Mutations in a minibinder directed at the thioesterase YigI

An arginine, flanked by glycine and serine in a loop beside a set of β-strands, marks the site studied here on the bacterial medium/long-chain acyl-CoA thioesterase YigI. The binder is a helical miniprotein of 82 residues. All structures and effects on binding described here are computed predictions, not laboratory measurements.

Target sequence: MPEAPPSVGQDLRHAILARITQIPIFSTLGMEGVDFAPGWCRVRIPRQARWDGIFASLHGGILMTLADSTAAFAILTLSGPQAVITTTDMNIRFLAPCLSGATATARVIKAGRSLCPCAVDIHDDEGKLVAVAQVTYMRLGGGEGS

Starting binder sequence: HDGMTIAELIDRLEEVVATYGDEDPEADDEIDDILDELFEGADKMTDEDAAKLQAIIDEMPSEINRNLLRVILRRWRLLAAQ

This is the structural model for those sequences.
């Protein structure tokens, strides 16, 4: 069994959660079940029929938004809650329709000074892998003390 | 790599990849530093620099590094269009 990842301290955890929960897309998508550790974050969204695509499954664009957001949150665990970052690029592969809520798990591949690529897996509520993504963020200078 | 021009950084990247490959742990930190510097200096890239960087992408085994180099090239195109 792999060892559990180390946790972040409580003060840092509270600061990250405060930043995350104030982002409008967080409440808009009903993000819940947020958990994180250094370089890692997991977030779930419930399925809402208003977010379905043509075929009564979660719209691929919603899954992209979840992957993008979860990657950003993973970066905050390494760069701090005041990090100023923006998405530069992403790719996603849709492997199966998502017929339930969706859970994204993001990990930071490289915590570069400027470039932060992340890998994201998205599972449905039955544990089926429905999408995989790579999301790259860039750091905008001077997150702290700017 | 302080003080290196974009052309010098690209030459060094090519040398490191040729010597160690871009999946060798001994080269990881240096490749990461070069990619960050190329991204930070993308506004200084010439068309010749970009063409050489594209050729390096075509030869790189690491999908992660290929994608990062494509991010750098995309930033260069966006900055050049301004």
């Amino acid at each position: 069994m792999p060892e559990a990842p180390p946790s972040v301290g409580q003060d840092l955890r509270h600061a990250i959660l405060a930043r995350i929960t104030q982002i409008p897309i967080f409440s808009t998508l009903g993000m819940e079940g947020v958990d994180f550790a250094p370089g890692w974050c997991r977030v779930r969204i419930p399925r809402q029929a208003r977010w379905d695509g043509i075929f009564a499954s979660l719209h691929g664009g919603i899954l992209m938004t979840l992957a993008d957001s979860t990657a950003a949150f993973a970066i905050l665990t390494l760069s701090g809650p005041q990090a100023v970052i923006t998405t530069t690029d992403m790719n996603i592969r849709f492997l199966a329709p998502c017929l339930s809520g969706a859970t994204a798990t993001a990990r930071v591949i490289k915590a570069g000074r400027s470039l932060c690529p992340c890998a994201v897996d998205i599972h449905d509520d039955e544990g089926k892998l429905v999408a995989v993504a790579q999301v790259t963020y860039m750091r905008l200078g001077g997150g702290e003390g700017s | 790599h302080d003080g290196m021009t974009i052309a010098e950084l690209i030459d060094r990247l090519e040398e490191v990849v040729a010597t160690y490959g871009d999946e060798d742990p001994e080269a990881d930190d240096e490749i990461d530093d070069i990619l960050d510097e190329l991204f930070e200096g993308a506004d200084k890239m010439t068309d010749e620099d970009a063409a050489k960087l594209q050729a390096i992408i075509d030869e790189m085994p690491s999908e992660i590094n290929r994608n990062l180099l494509r991010v750098i090239l995309r930033r260069w195109r966006l900055l050049a269009a301004q």

In the starting model, binder helix 2 lies along the target's loop residues K110, G112, R113 and S114. Helix 4 crosses the target's strands, meeting T88, D89, L115, P117, Q134 and T136. Each candidate is made from, and compared with, the best design so far, called the baseline.

(1) D36F replaces a helix 2 aspartate that rests against target G112 and R113 and hydrogen-bonds to the backbone of R113, S114 and L115. When it is introduced into the baseline, predicted binding declines, and the mutation is dropped. The candidate cannot be placed reliably on the target. A phenyl ring cannot stand in for a carboxylate that accepts backbone hydrogen bonds, and it probably also crowds the loop.

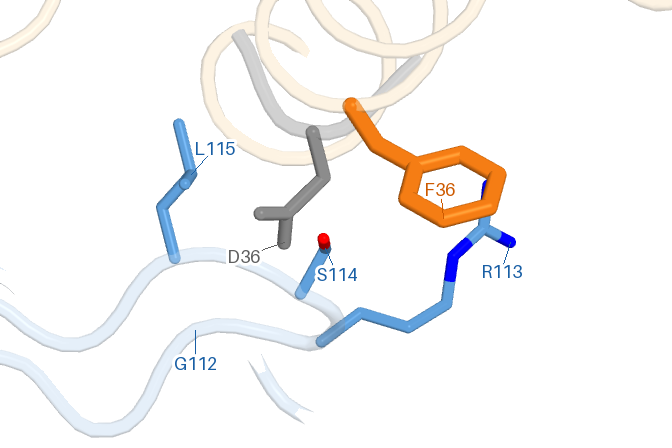
The D36F site, with the old side chain in gray, the new one in orange, and target G112, R113, S114 and L115 in blue. In every panel, a dashed line is a polar contact in that particular model; the text goes by what most predictions agree on, which may be fewer bonds.

(2) E37D+I64T changes a helix 2 glutamate that only grazes target R113 and a helix 4 isoleucine that contacts target I109. The candidate's predicted affinity comes out ahead, and it becomes the baseline. D37 forms a salt bridge with R113, and T64 touches both I109 and target P117, while binder I72 loses contact with target L115. Better charge pairing or the fit of the smaller threonine could account for the gain; neither mutation is tested alone.

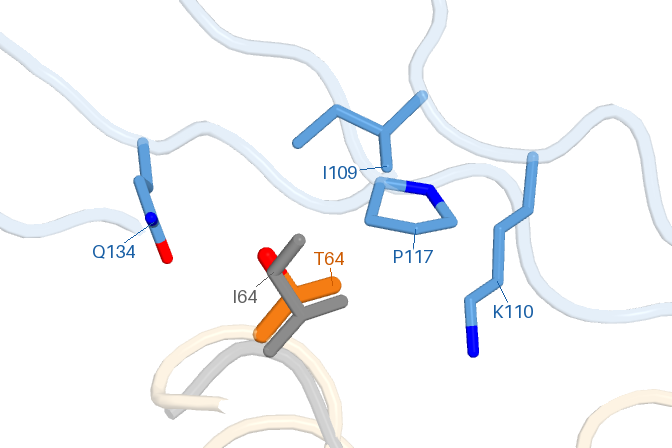
I64T with target I109, K110, P117 and Q134.

(3) D37A+V71L alters the aspartate now paired with target R113 and a helix 4 valine lying against target D89. Relative to the baseline, the pair seems to disfavor complex formation in the model and is discarded. No dependable binding arrangement emerges. Alanine cannot keep the salt bridge, and leucine may be too long for its place over the strands, but the two effects are not separated.

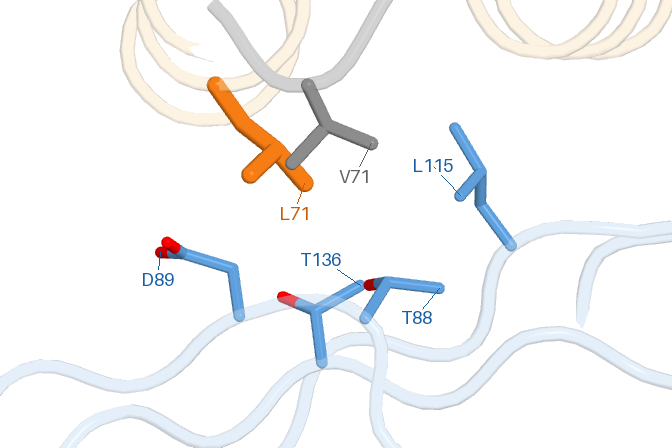
V71L with target T88, D89, L115 and T136.

(4) W76Y exchanges a helix 4 tryptophan that has no consistent contact with the target. With this mutation, computed binding holds steady, so the baseline stays. Y76 also remains off the interface, which probably explains why the smaller ring is tolerated. Binder I72 regains its contact with target L115, without evident benefit.

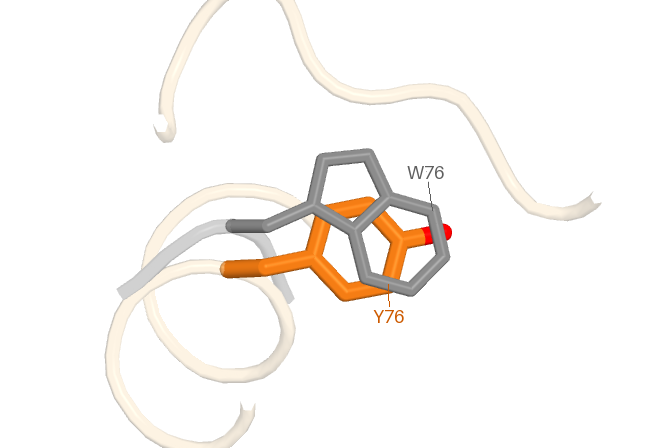
W76Y, with no target residue near enough to draw.

(5) W76Y+L78F combines that tyrosine with a second helix 4 mutation; neither original residue engages the target steadily. Set against the baseline, the modelled affinity comes out about even, and neither mutation is kept. Y76 and F78 find no lasting target partner, so the added aromatic ring apparently contributes nothing to the interface.

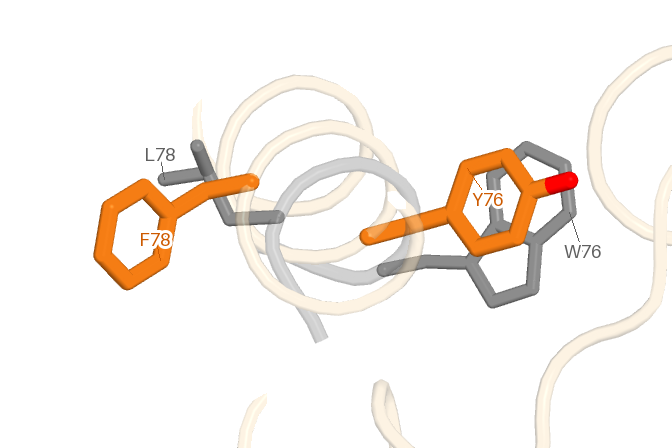
W76Y+L78F, with no target residue within drawing range.

(6) L38I moves the branch point of a helix 2 side chain that lacks a stable target contact. It is predicted to leave complex formation essentially unaffected, and the baseline is retained. I38 likewise makes no regular contact, consistent with a conservative hydrophobic exchange outside the binding surface.

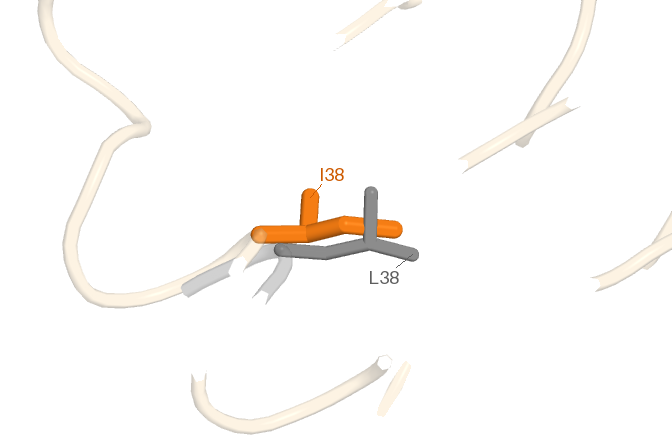
L38I, with no target residue close enough to show.

(7) A80K puts a positive charge near the end of helix 4, where the alanine has no persistent target partner. When it is introduced, predicted binding stays about level, and it is not carried forward. The lysine does not engage the target either. The contact between binder I72 and target L115 reappears, again with no apparent advantage.

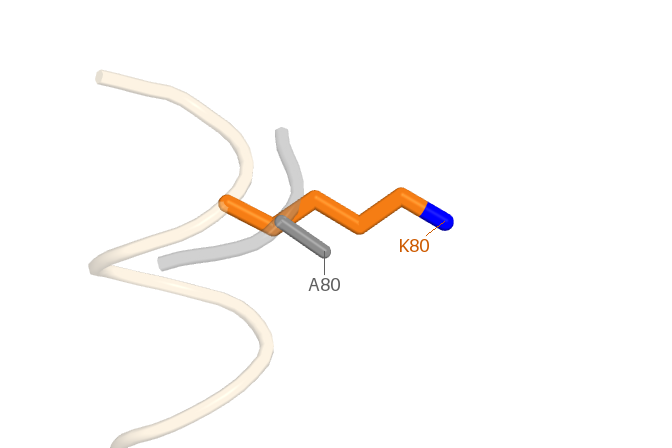
A80K, with no target residue near enough to include.

(8) F39I+L68M changes two hydrophobic residues that share target L115: F39 on helix 2 also touches target M138, and L68 on helix 4 also touches target P117. The candidate's computed affinity comes out roughly even with the baseline, which stands. I39 keeps only L115, whereas M68 keeps both partners and adds target K110. Binder D36 trades its backbone hydrogen bonds to target R113 and L115 for a salt bridge with R113 and a hydrogen bond to S114. Binder D37 loses its bridge to R113, and D28 gains one to K110. These gains and losses may offset each other.

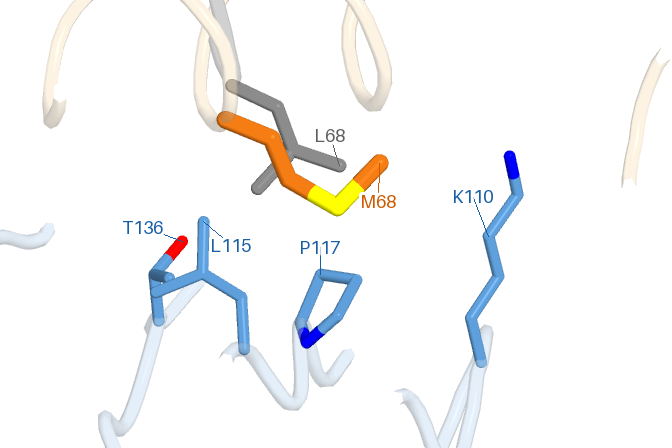
L68M with target K110, L115, P117 and T136.

(9) D33L+F39R replaces a helix 2 aspartate that forms a salt bridge with target R113, together with the phenylalanine over target L115 and M138. Relative to the baseline, the pair is predicted to disfavor complex formation strongly and is rejected. The model gives no trustworthy placement. Plausible causes are the lost charge pair and the arrival of a cation at a hydrophobic patch near R113.

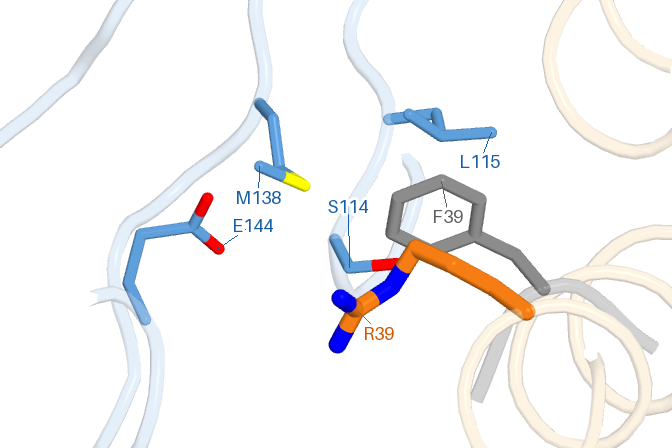
F39R with target S114, L115, M138 and E144.

(10) D33Y+R74L changes the same partner of target R113 and a helix 4 arginine with no steady target contact in this baseline. With both introduced, predicted binding declines sharply, and neither is adopted. The bound arrangement is too uncertain to assign contacts. Tyrosine lacks the aspartate's negative charge, which may matter, although R74L could share responsibility.

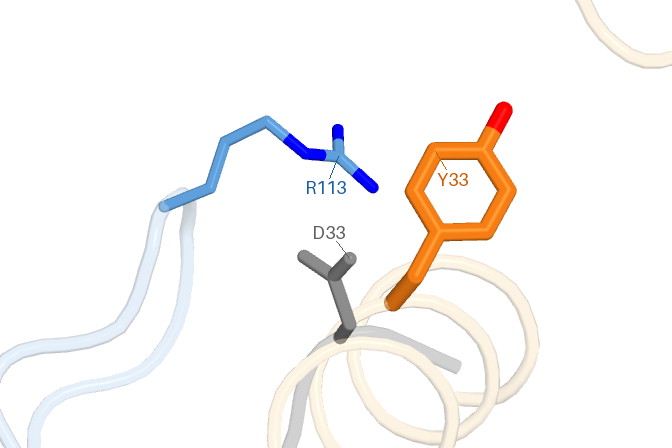
D33Y with target R113.

(11) D33A+R75L truncates the aspartate paired with target R113 and replaces a helix 4 arginine that just brushes target M138. The expected affinity comes out behind that of the baseline, which is kept. No reliable complex is obtained. A decline with small alanine, as with leucine and tyrosine, fits a need for charge at position 33, though each of these candidates carries a second mutation.

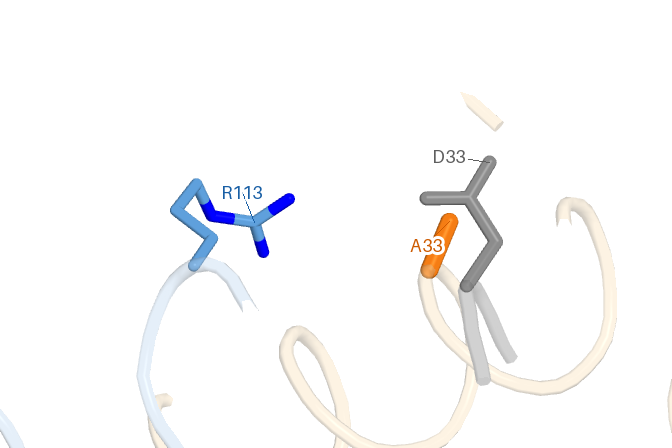
D33A with target R113.

(12) D33R+D36T reverses the charge of that partner of target R113 and replaces the aspartate hydrogen-bonded to the target backbone at R113, S114 and L115. In the model, the pair seems to disfavor complex formation by a wide margin, and it is set aside. The binder has no well-defined position. R33 would be expected to repel R113, and a neutral threonine probably cannot reproduce the carboxylate's hydrogen bonds.

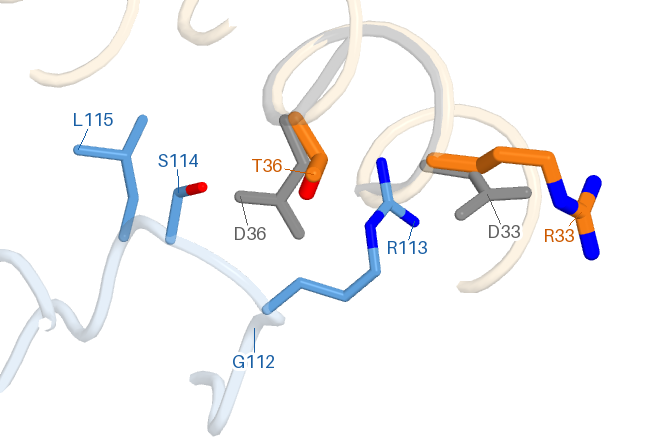
D33R+D36T laid onto the earlier design's pose, with target G112, R113, S114 and L115.

(13) R74T alone changes the arginine that pairs with target D89 in the starting design but has no stable partner in this baseline. When it is introduced, computed binding declines, so R74 stays. The candidate cannot be positioned with confidence, and the baseline's contacts do not explain the loss. An intermittent attraction to D89, or threonine's weak tendency to form helices, might be involved.

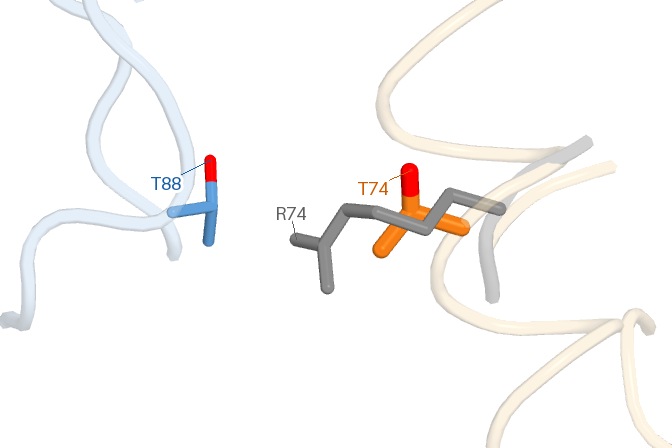
R74T with target T88.

(14) I31R+R75A alters a helix 2 isoleucine without regular target contact and the arginine at the fringe of target M138. Set against the baseline, the predicted affinity comes out behind, and both mutations are dropped. No clear binding mode is found, and direct contacts offer little explanation. A charge at position 31 might disturb the binder's own packing, or R75 may matter more than its light contact suggests.

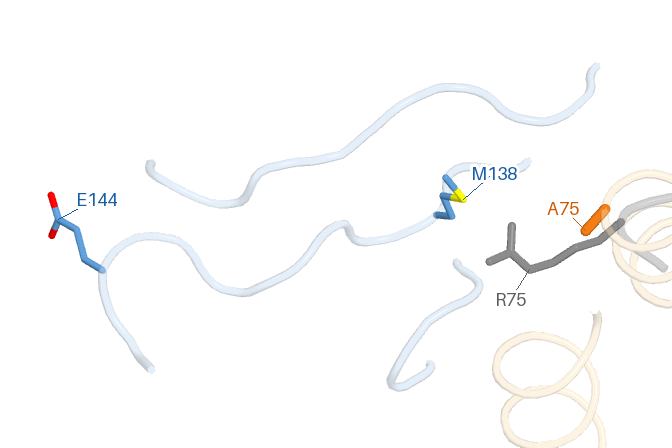
R75A with target M138 and E144.

(15) D32M replaces a helix 2 aspartate that lies against target K110 and forms a salt bridge with it. Relative to the baseline, it is predicted to favor complex formation greatly, and this candidate becomes the baseline. M32 keeps contact with K110 and extends to target G112 and L115, while binder D29 takes over the salt bridge. Binder E63 now touches target Q134, and T64 hydrogen-bonds to it. The flexible methionine probably covers nonpolar surface that aspartate could not, while K110 still has an acidic partner.

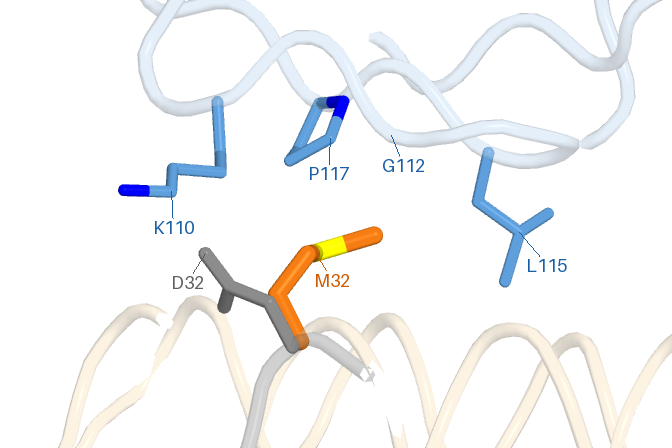
D32M with target K110, G112, L115 and P117.

(16) F39N+R74N changes the phenylalanine resting on target S114, L115 and M138, and the arginine that in this baseline again pairs with target D89. The modelled affinity comes out far behind, and the baseline is unchanged. N39 touches L115 and hydrogen-bonds to S114 but no longer reaches M138, and N74 has no lasting partner. Binder D36 gains a hydrogen bond to S114 as E40 loses one, and I72 meets L115. The new contacts apparently cannot make up for the combined loss of hydrophobic cover and a salt bridge.

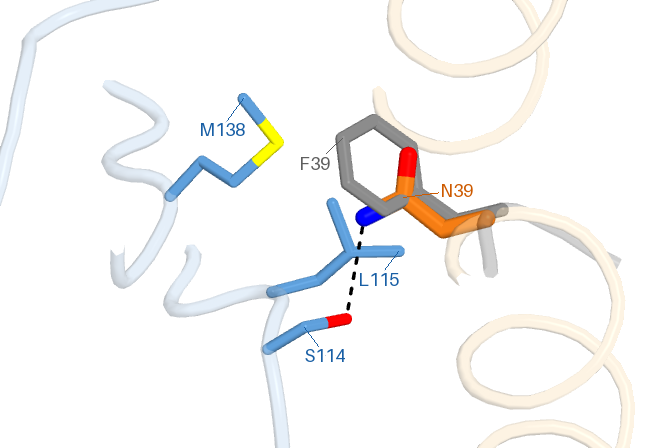
F39N with target S114, L115 and M138.

The best design overall is candidate 15, which carries D32M+E37D+I64T. Its predicted binding is far better than that of the starting design, and its interface is modelled with confidence.

Final binder sequence: HDGMTIAELIDRLEEVVATYGDEDPEADDEIMDILDDLFEGADKMTDEDAAKLQAIIDEMPSETNRNLLRVILRRWRLLAAQ

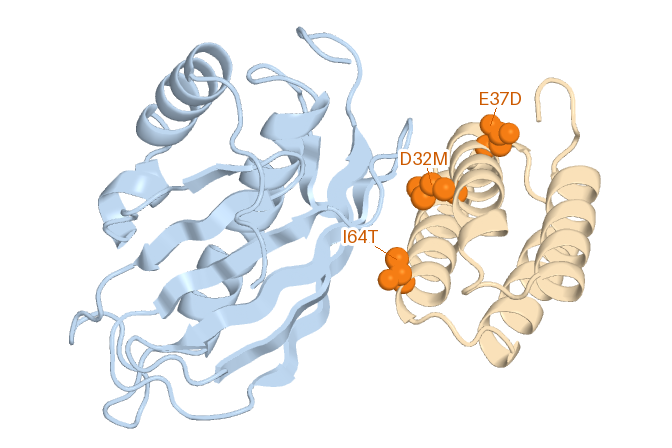
The whole final complex, with the target in pale blue, the binder in pale orange, and side chains that differ from the start as orange spheres.

The predictions favor an acidic face on helix 2 opposite the target's basic loop. Binder D36 holds the backbone of R113, S114 and L115; D33, D37 and E40 pair with R113; and D29 pairs with K110. Beside these charges, they favor nonpolar side chains around target L115, supplied by M32, F39 and L68. Methionine at position 32 is the one gain traced to a single mutation, and isoleucine at 39 with methionine at 68 is tolerated.

Over the target's strands, the favored design uses compact side chains and polar partners from helix 4. T64 sits against I109 and P117, and V71 against T88, D89 and T136. T64 and N67 hydrogen-bond to Q134, while E63 pairs with R93 and R74 with D89. The mutations tried at binder positions 38, 76, 78 and 80 make little predicted difference.

The predictions argue most directly against phenylalanine at binder position 36 and threonine at 74. With less certainty, because the evidence comes from paired mutations, they also discourage removing the acids at 33 and 37, placing a polar or charged residue at 39, enlarging V71, charging position 31, or replacing R75.